The starting design is an 86-residue helical minibinder set against the strands and loops of a Mut7-C RNAse domain-containing protein from a Thermoprotei archaeon. All structures and binding outcomes described here are computed, not measured.

Target sequence: MKEAKFIVDAMLGSLARWLRILGVDTLYPRDYSDEELIMLARREKRVIITRDKKLAEIARRQGIEVFLLDTCNIKQALLRVCRRYEIPLSIEPNRTRCPLCNEKLVVVKKPEELLTTWAPPVQADEYWVCPRCRHVYWRGKHFRTMLKVLDELKRFSKA

Starting binder: QNEYYEVSEENLKKFIEEMKELSENIDENEKKARKFNIAAIILIYFYEKELKEQKGEKAKKIRKLLKELRKQADYLQYLLEKKEEQ

Predicted starting complex, target first:
């Protein structure tokens, strides 16, 4: 089955960031009208994720797949989307997307082999680099916190 | 402190020169050029964080080199994207 792509409406930015971390192509256009969201979803064959029942009704009438959320709880929302679209609750370096801009991250292993000629200390054994917005990520405290959330969600999905 | 800036200045100059050499022979250096472009992103990211609130002539020299490095990285990326269109 082909992996789903999403558009998340303006109120669901945290969900968009989580889906990107899980490797899912997810747009989060903050200034789009409902009509613009529907047009983009049609053109790129994306599922709309929203809590807006009116948007969901209009989009579905036009043949757009919509995942309608009935919760404000981000963990419940993430779990429900991941169940419905069979998204693994794991962070895979080769799949992870930039939570800020949706671009696929580039994995740099053993950066000391490339950076031995620079002065700043190496912070980690591996970096995940966004070539678009040029932000740099690595496995630190923030990453470990995210893994704990995913482990919690995995236990709920099995119960 | 002066040692930090002097070593950093020399290392950045060497890195920029290496990237210029890769650009001159991009067809033979594509894989290495891609690695150096990503390394440049990491290097700029951490130097800019280290120097964020620092002032003075030596910090200004390092920031100037970081701007040059970013321009060289952009040029190298342009060359790499041109090859991908072929």
């Amino acid at each position: 089955m082909k992996e789903a792509k999403f558009i998340v409406d303006a109120m669901l930015g945290s969900l968009a960031r989580w889906l990107r971390i899980l490797g899912v192509d997810t747009l989060y256009p903050r200034d789009y009208s409902d009509e613009e969201l529907i047009m983009l979803a049609r053109r790129e064959k994306r599922v709309i994720i929203t809590r807006d029942k009116k948007l969901a009704e209009i989009a579905r009438r036009q043949g757009i797949e919509v995942f309608l959320l009935d919760t404000c709880n981000i963990k419940q929302a993430l779990l429900r989307v991941c169940r419905r679209y069979e998204i693994p609750l794991s962070i895979e370096p080769n799949r992870t997307r930039c939570p800020l801009c949706n671009e696929k991250l580039v994995v740099v292993k053993k950066p000391e082999e490339l950076l031995t000629t620079w002065a700043p200390p190496v912070q980690a054994d591996e970096y995940w680099v966004c070539p678009r917005c040029r932000h740099v990520y690595w496995r630190g405290k923030h990453f470990r916190t995210m893994l704990k959330v995913l482990d919690e969600l995995k236990r709920f999905s099995k119960a | 402190q002066n040692e930090y800036y002097e070593v950093s200045e020399e290392n950045l100059k060497k890195f920029i020169e290496e990237m210029k050499e890769l650009s001159e022979n991009i067809d033979e250096n594509e894989k290495k050029a891609r690695k150096f472009n990503i390394a440049a992103i990491i290097l700029i990211y951490f130097y800019e964080k280290e120097l964020k609130e620092q002032k003075g002539e030596k910090a200004k020299k390092i920031r100037k080199l970081l701007k040059e490095l970013r321009k060289q990285a952009d040029y190298l990326q342009y060359l790499l994207e041109k090859k991908e269109e072929q």

Binder helix 2 supplies most of the interface. Its I38, I41 and I42 gather around target V129, while Y45 and F46 lie against target V136. Binder helices 1 and 2 both meet the target loop bearing W118, and D74 of helix 3 forms a salt bridge with target R134. Each mutant is made from, and compared with, the current lead, initially this design.

## Mutant 1: I42→G

Binder I42, in helix 2, rests on target V108, Y127 and V129. Replacing it with glycine gives a predicted loss, and no reliable bound pose emerges. Glycine probably both empties a hydrophobic contact and loosens the helix.

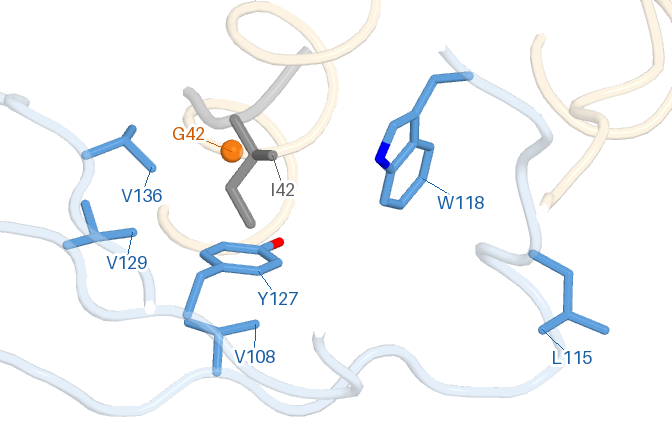
Binder I42→G near target V108, Y127 and V129, with the old side chain gray, the new one orange and target residues blue. The close-ups each come from a single predicted structure, whose polar contacts are dashed; a bond that most other predictions lack is treated as absent in the text.

## Mutant 2: F15→Y

Binder F15, in helix 1, only grazes target L114 and T117. Tyrosine is predicted to be tolerated, and the lead is unchanged. Y15 contacts target L115 and hydrogen-bonds to T117, but binder N11 loses touch with target W118, so these and other small shifts may cancel.

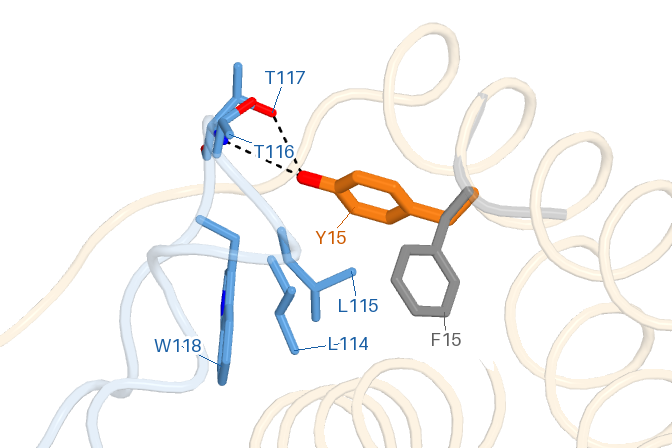
Binder F15→Y beside target L114, L115 and T117.

## Mutant 3: F36→L/F46→Y

In binder helix 2, F36 has no stable partner, whereas F46 contacts target Q123, Y127, V136 and W138. Predicted affinity decreases with the double substitution. The binder cannot be placed with confidence, and this mutant alone cannot show which change is responsible.

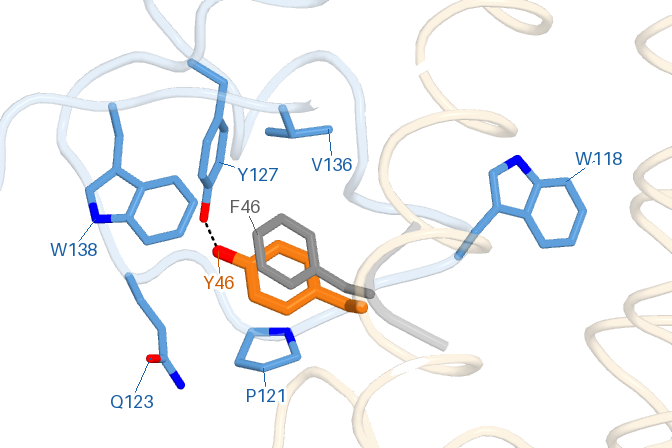
Binder F46→Y among target Q123, Y127, V136 and W138.

## Mutant 4: I42→S/Y47→M

Binder I42 covers target V108, Y127 and V129, while Y47 leans on target W118 and hydrogen-bonds to the A119 backbone. Changing both brings a large predicted loss, with no dependable pose. Small, polar serine plausibly fails to cover the hydrophobic patch, as glycine may have, though methionine could contribute.

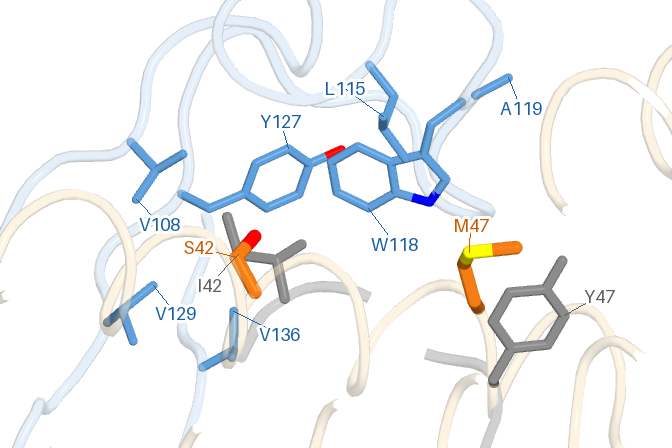
Binder I42→S/Y47→M with target V108, W118, A119, Y127 and V129.

## Mutant 5: Y45→V

The ring of binder Y45, in helix 2, lies against target H135 and V136. Valine is predicted to be damaging. It retains only the V136 contact, suggesting that a short, branched side chain covers too little of this surface.

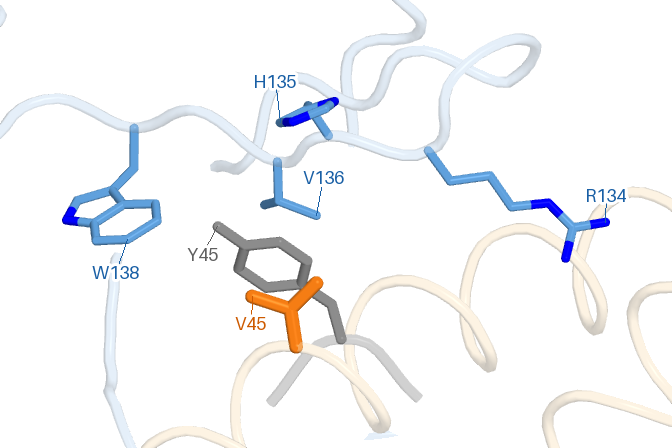
Binder Y45→V beside target H135 and V136.

## Mutant 6: Y45→H

Histidine puts a different ring where binder Y45 meets target H135 and V136. The result is a predicted loss, and the bound arrangement is uncertain. Taken with valine, this suggests that tyrosine's larger surface matters and that a smaller, more polar ring cannot replace it.

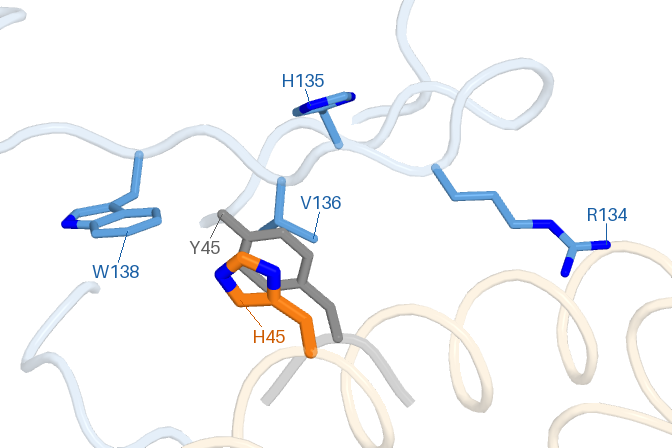
Binder Y45→H near target H135, V136 and W138.

## Mutant 7: F46→Y

This substitution adds only a hydroxyl to binder F46, which sits among target Q123, Y127, V136 and W138. Predicted affinity decreases, and no convincing pose is found. The site may lack room or a partner for the hydroxyl, which could also account for mutant 3.

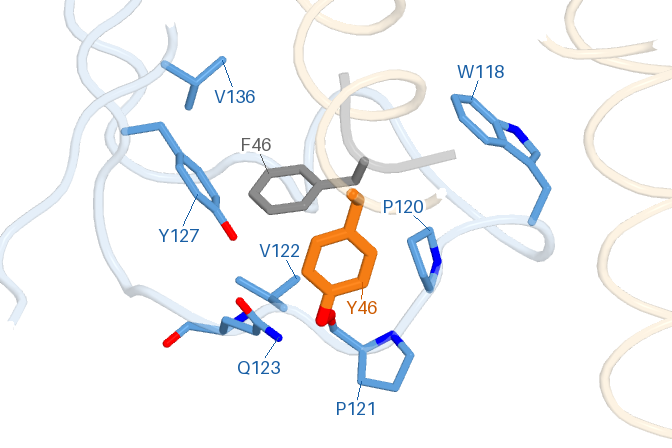
Binder F46→Y with target P120, P121, Q123 and Y127.

## Mutant 8: K35→M/F46→S

Binder K35, in helix 2, touches target L114, and F46 occupies the site lined by target Y127 and W138. Together the substitutions are predicted to be damaging. There is no trustworthy pose to inspect; lost hydrophobic bulk at position 46 is a plausible cause, but it cannot be separated from K35→M.

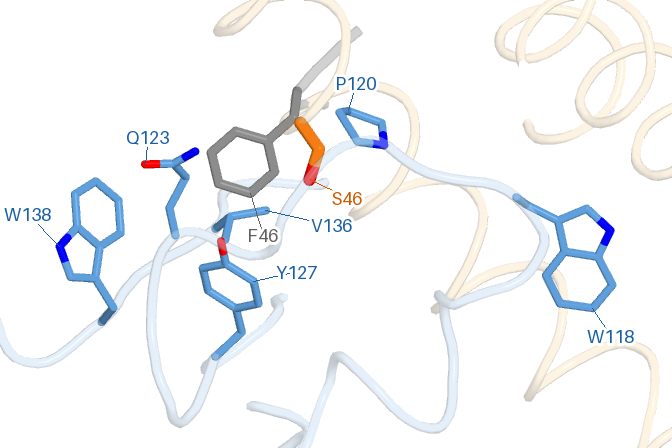
Binder F46→S near target Y127, V136 and W138.

## Mutant 9: L43→A

Binder L43, in helix 2, presses against target W118. Trimming it to alanine leaves predicted affinity about level, and the change is not kept. A43 merely brushes the loop, while binder F46 and Y47 gain packing against target P120 and A119 respectively, perhaps in compensation.

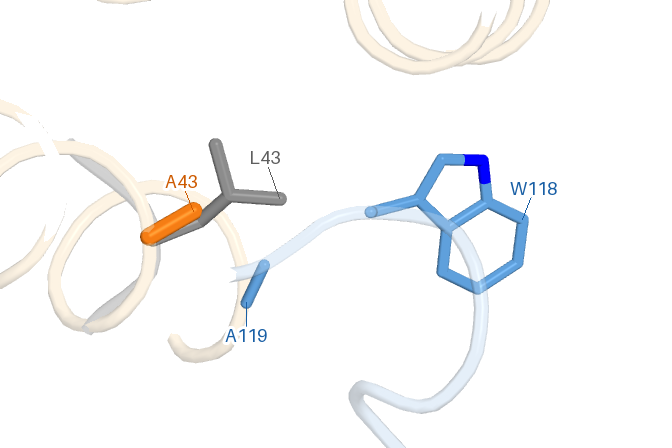
Binder L43→A beside target W118 and A119.

## Mutant 10: Y47→A

Binder Y47 engages target W118 and the backbone of A119. Alanine is predicted to be tolerated, so the starting design remains the current lead. A47 makes no lasting contact, and binder N11 and K35 also lose packing. The tyrosine appears dispensable, which points toward I42→S in mutant 4 without proving it responsible.

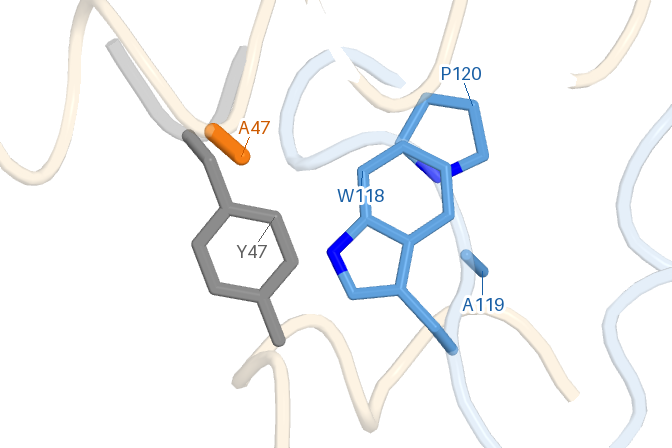
Binder Y47→A near target W118, A119 and P120.

## Mutant 11: N37→Q/Q77→Y

Neither binder N37, in helix 2, nor Q77, in helix 3, consistently reaches the target. Substituting both produces a large predicted gain, and this mutant becomes the current lead.

Q37 hydrogen-bonds to the backbone of target P131. Y77 lies against target E103, P131 and R132 and hydrogen-bonds to E103. Binder I38 and I41 also meet P131, while N11 lets go of target T117. The longer amide and the aromatic ring seem to extend the interface around the proline, although neither is tested alone.

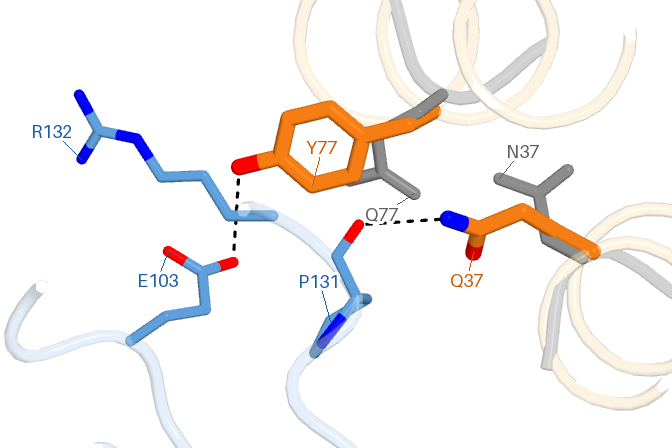
Binder N37→Q/Q77→Y with target E103, P131 and R132, the old binder overlaid on the new pose.

## Mutant 12: I41→M/D74→W

Binder I41 contacts target V129, P131 and R134, and binder D74 pairs with that arginine. Predicted affinity decreases sharply when both are replaced, leaving no well-defined pose. Tryptophan cannot preserve the salt bridge and methionine may fit less snugly, but their shares of the loss are unknown.

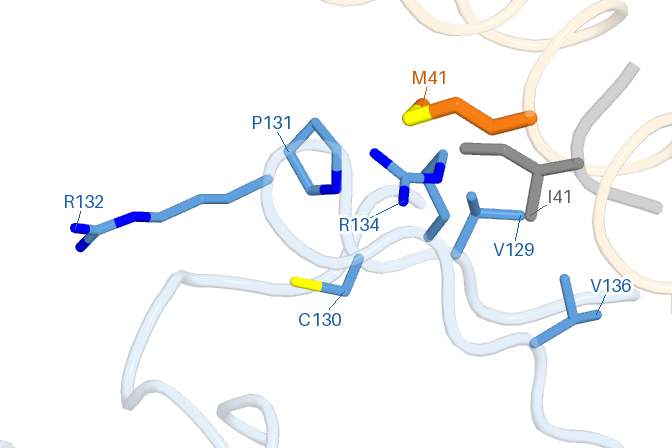
Binder I41→M among target V129, P131 and R134.

## Mutant 13: V7→K

Binder V7, in helix 1, has no persistent target contact. Lysine here leads to a predicted loss. K7 reaches target W118, while binder F15 loses that tryptophan and K35 loses target L114. Other contacts form along helix 2, so the pattern offers no clear explanation.

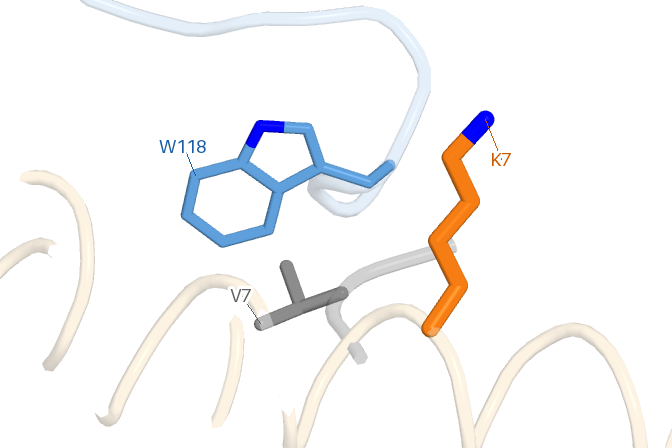
Binder V7→K beside target W118, the old binder overlaid on the new pose.

## Mutant 14: F15→Y

In the current lead, binder F15 rests on target W118. Tyrosine, tolerated in the starting design, is now predicted to be damaging. Y15 contacts target L115 instead, without the hydrogen bond to T117 seen earlier. An unpaired hydroxyl may explain why the same substitution fares differently in this background.

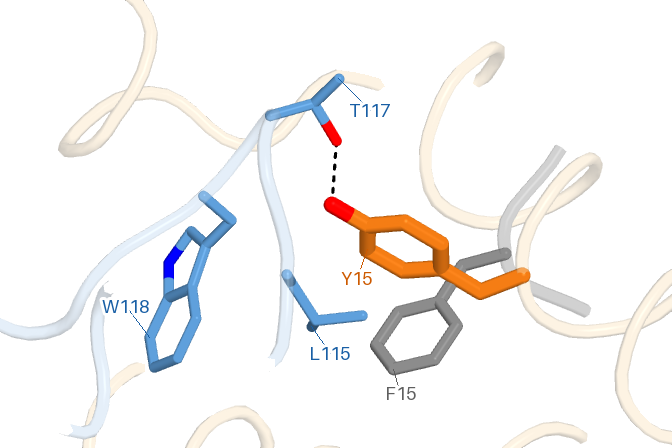
Binder F15→Y near target L115, T117 and W118.

## Mutant 15: R70→I

Binder R70, in helix 3, lies against target R134, which is also positively charged. With isoleucine, predicted affinity increases, and the substitution joins the current lead. I70 only skims R134, while binder I42, L43 and Y45 pick up target Y127, P120 and H135 respectively. Relief of charge repulsion beside the binder's D74 salt bridge is the likely benefit.

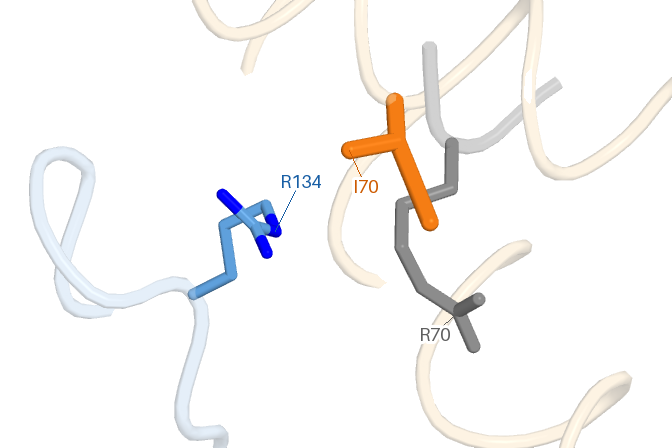
Binder R70→I beside target R134.

## Mutant 16: F46→M

Binder F46 now contacts target Q123, Y127 and W138. Methionine is predicted to be advantageous and is carried forward. M46 settles against target L115, P120, P121 and V122, and binder Y45 takes up target Y127. A flexible, nonpolar chain may follow this loop better than a rigid phenylalanine or tyrosine ring, while keeping the bulk that serine lacks.

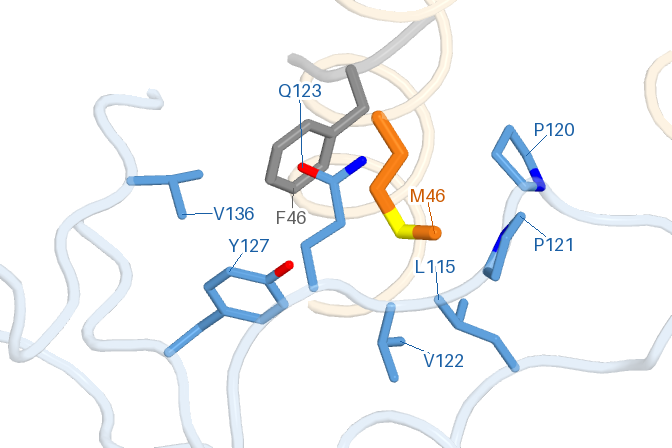
Binder F46→M among target L115, P120, P121, V122 and Y127.

## Mutant 17: Y4→K/Y77→I

Binder Y4, in helix 1, lightly brushes target W118, A119 and P120, whereas Y77 engages target E103, P131 and R132. The pair of substitutions causes a large predicted loss. K4 finds no stable partner, I77 only grazes target R134, and the hydrogen bonds to target E103 and P131 disappear. Disruption around position 77 is the likelier cause, though Y4→K may add to it.

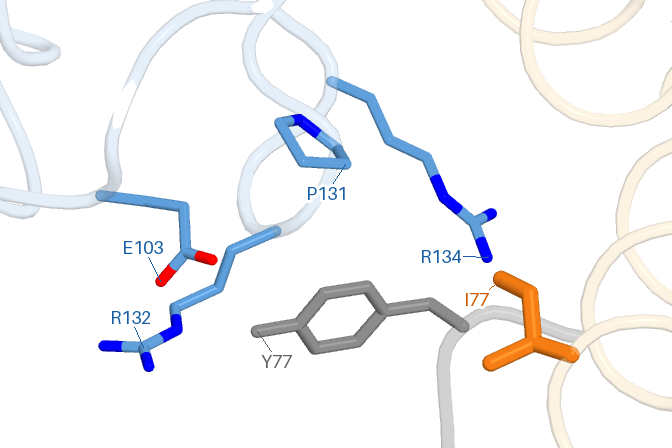
Binder Y77→I with target E103, P131, R132 and R134.

## Mutant 18: N11→L/A73→I

Binder N11, in helix 1, touches target W118, and A73, in helix 3, makes no regular contact. Predicted affinity decreases with these more hydrophobic residues, so the current lead stands. L11 keeps W118 and I73 reaches target R134, but binder L12 and Y47 lose W118. The loop may be less well seated, although neither substitution is isolated.

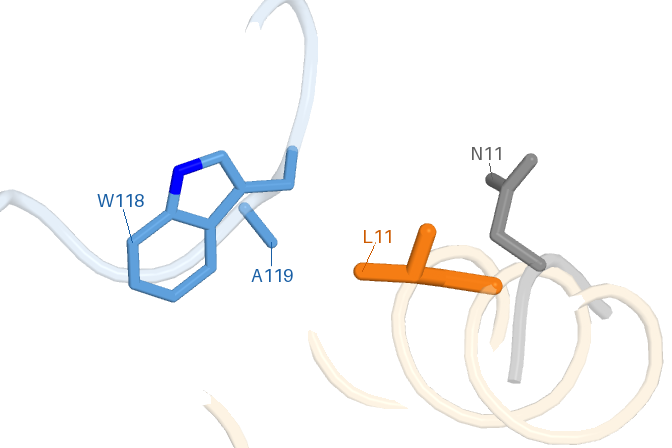
Binder N11→L beside target W118 and A119.

## The resulting design and the target's preferences

The best design is mutant 16, carrying N37→Q/F46→M/R70→I/Q77→Y. It shows a large predicted gain over the start, and its interface is modelled with confidence.

Final binder: QNEYYEVSEENLKKFIEEMKELSENIDENEKKARKFQIAAIILIYMYEKELKEQKGEKAKKIRKLLKELIKQADYLYYLLEKKEEQ

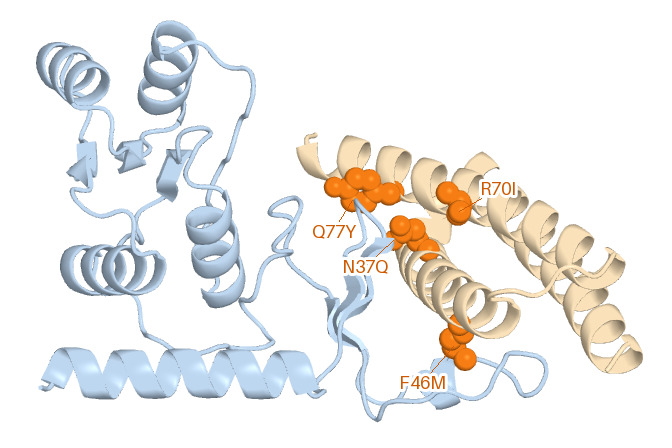
The final complex, with the target pale blue, the binder pale orange and side chains that differ from the start as orange spheres.

The predictions favor a hydrophobic face on binder helix 2, with I38, I41 and I42 covering the target strands around V129. Along that face they prefer a large aromatic residue at binder position 45 and flexible, nonpolar methionine at 46, against target P120 to V122. Glutamine at binder position 37 together with tyrosine at 77 adds packing and hydrogen bonds around target P131 and E103. Target R134 appears best served by an acidic partner at binder position 74 and an uncharged neighbor at 70.

Binder positions 43 and 47 each accept alanine in the starting design, and no mutant involving helix 1 brings a predicted gain. The binder changes that the predictions argue against are shrinking positions 42 or 45, placing a hydroxyl-bearing residue at 46 and keeping a positive charge at 70. On the evidence of double mutants, they also favor leaving the I41 and D74 pair intact and retaining the tyrosine at 77.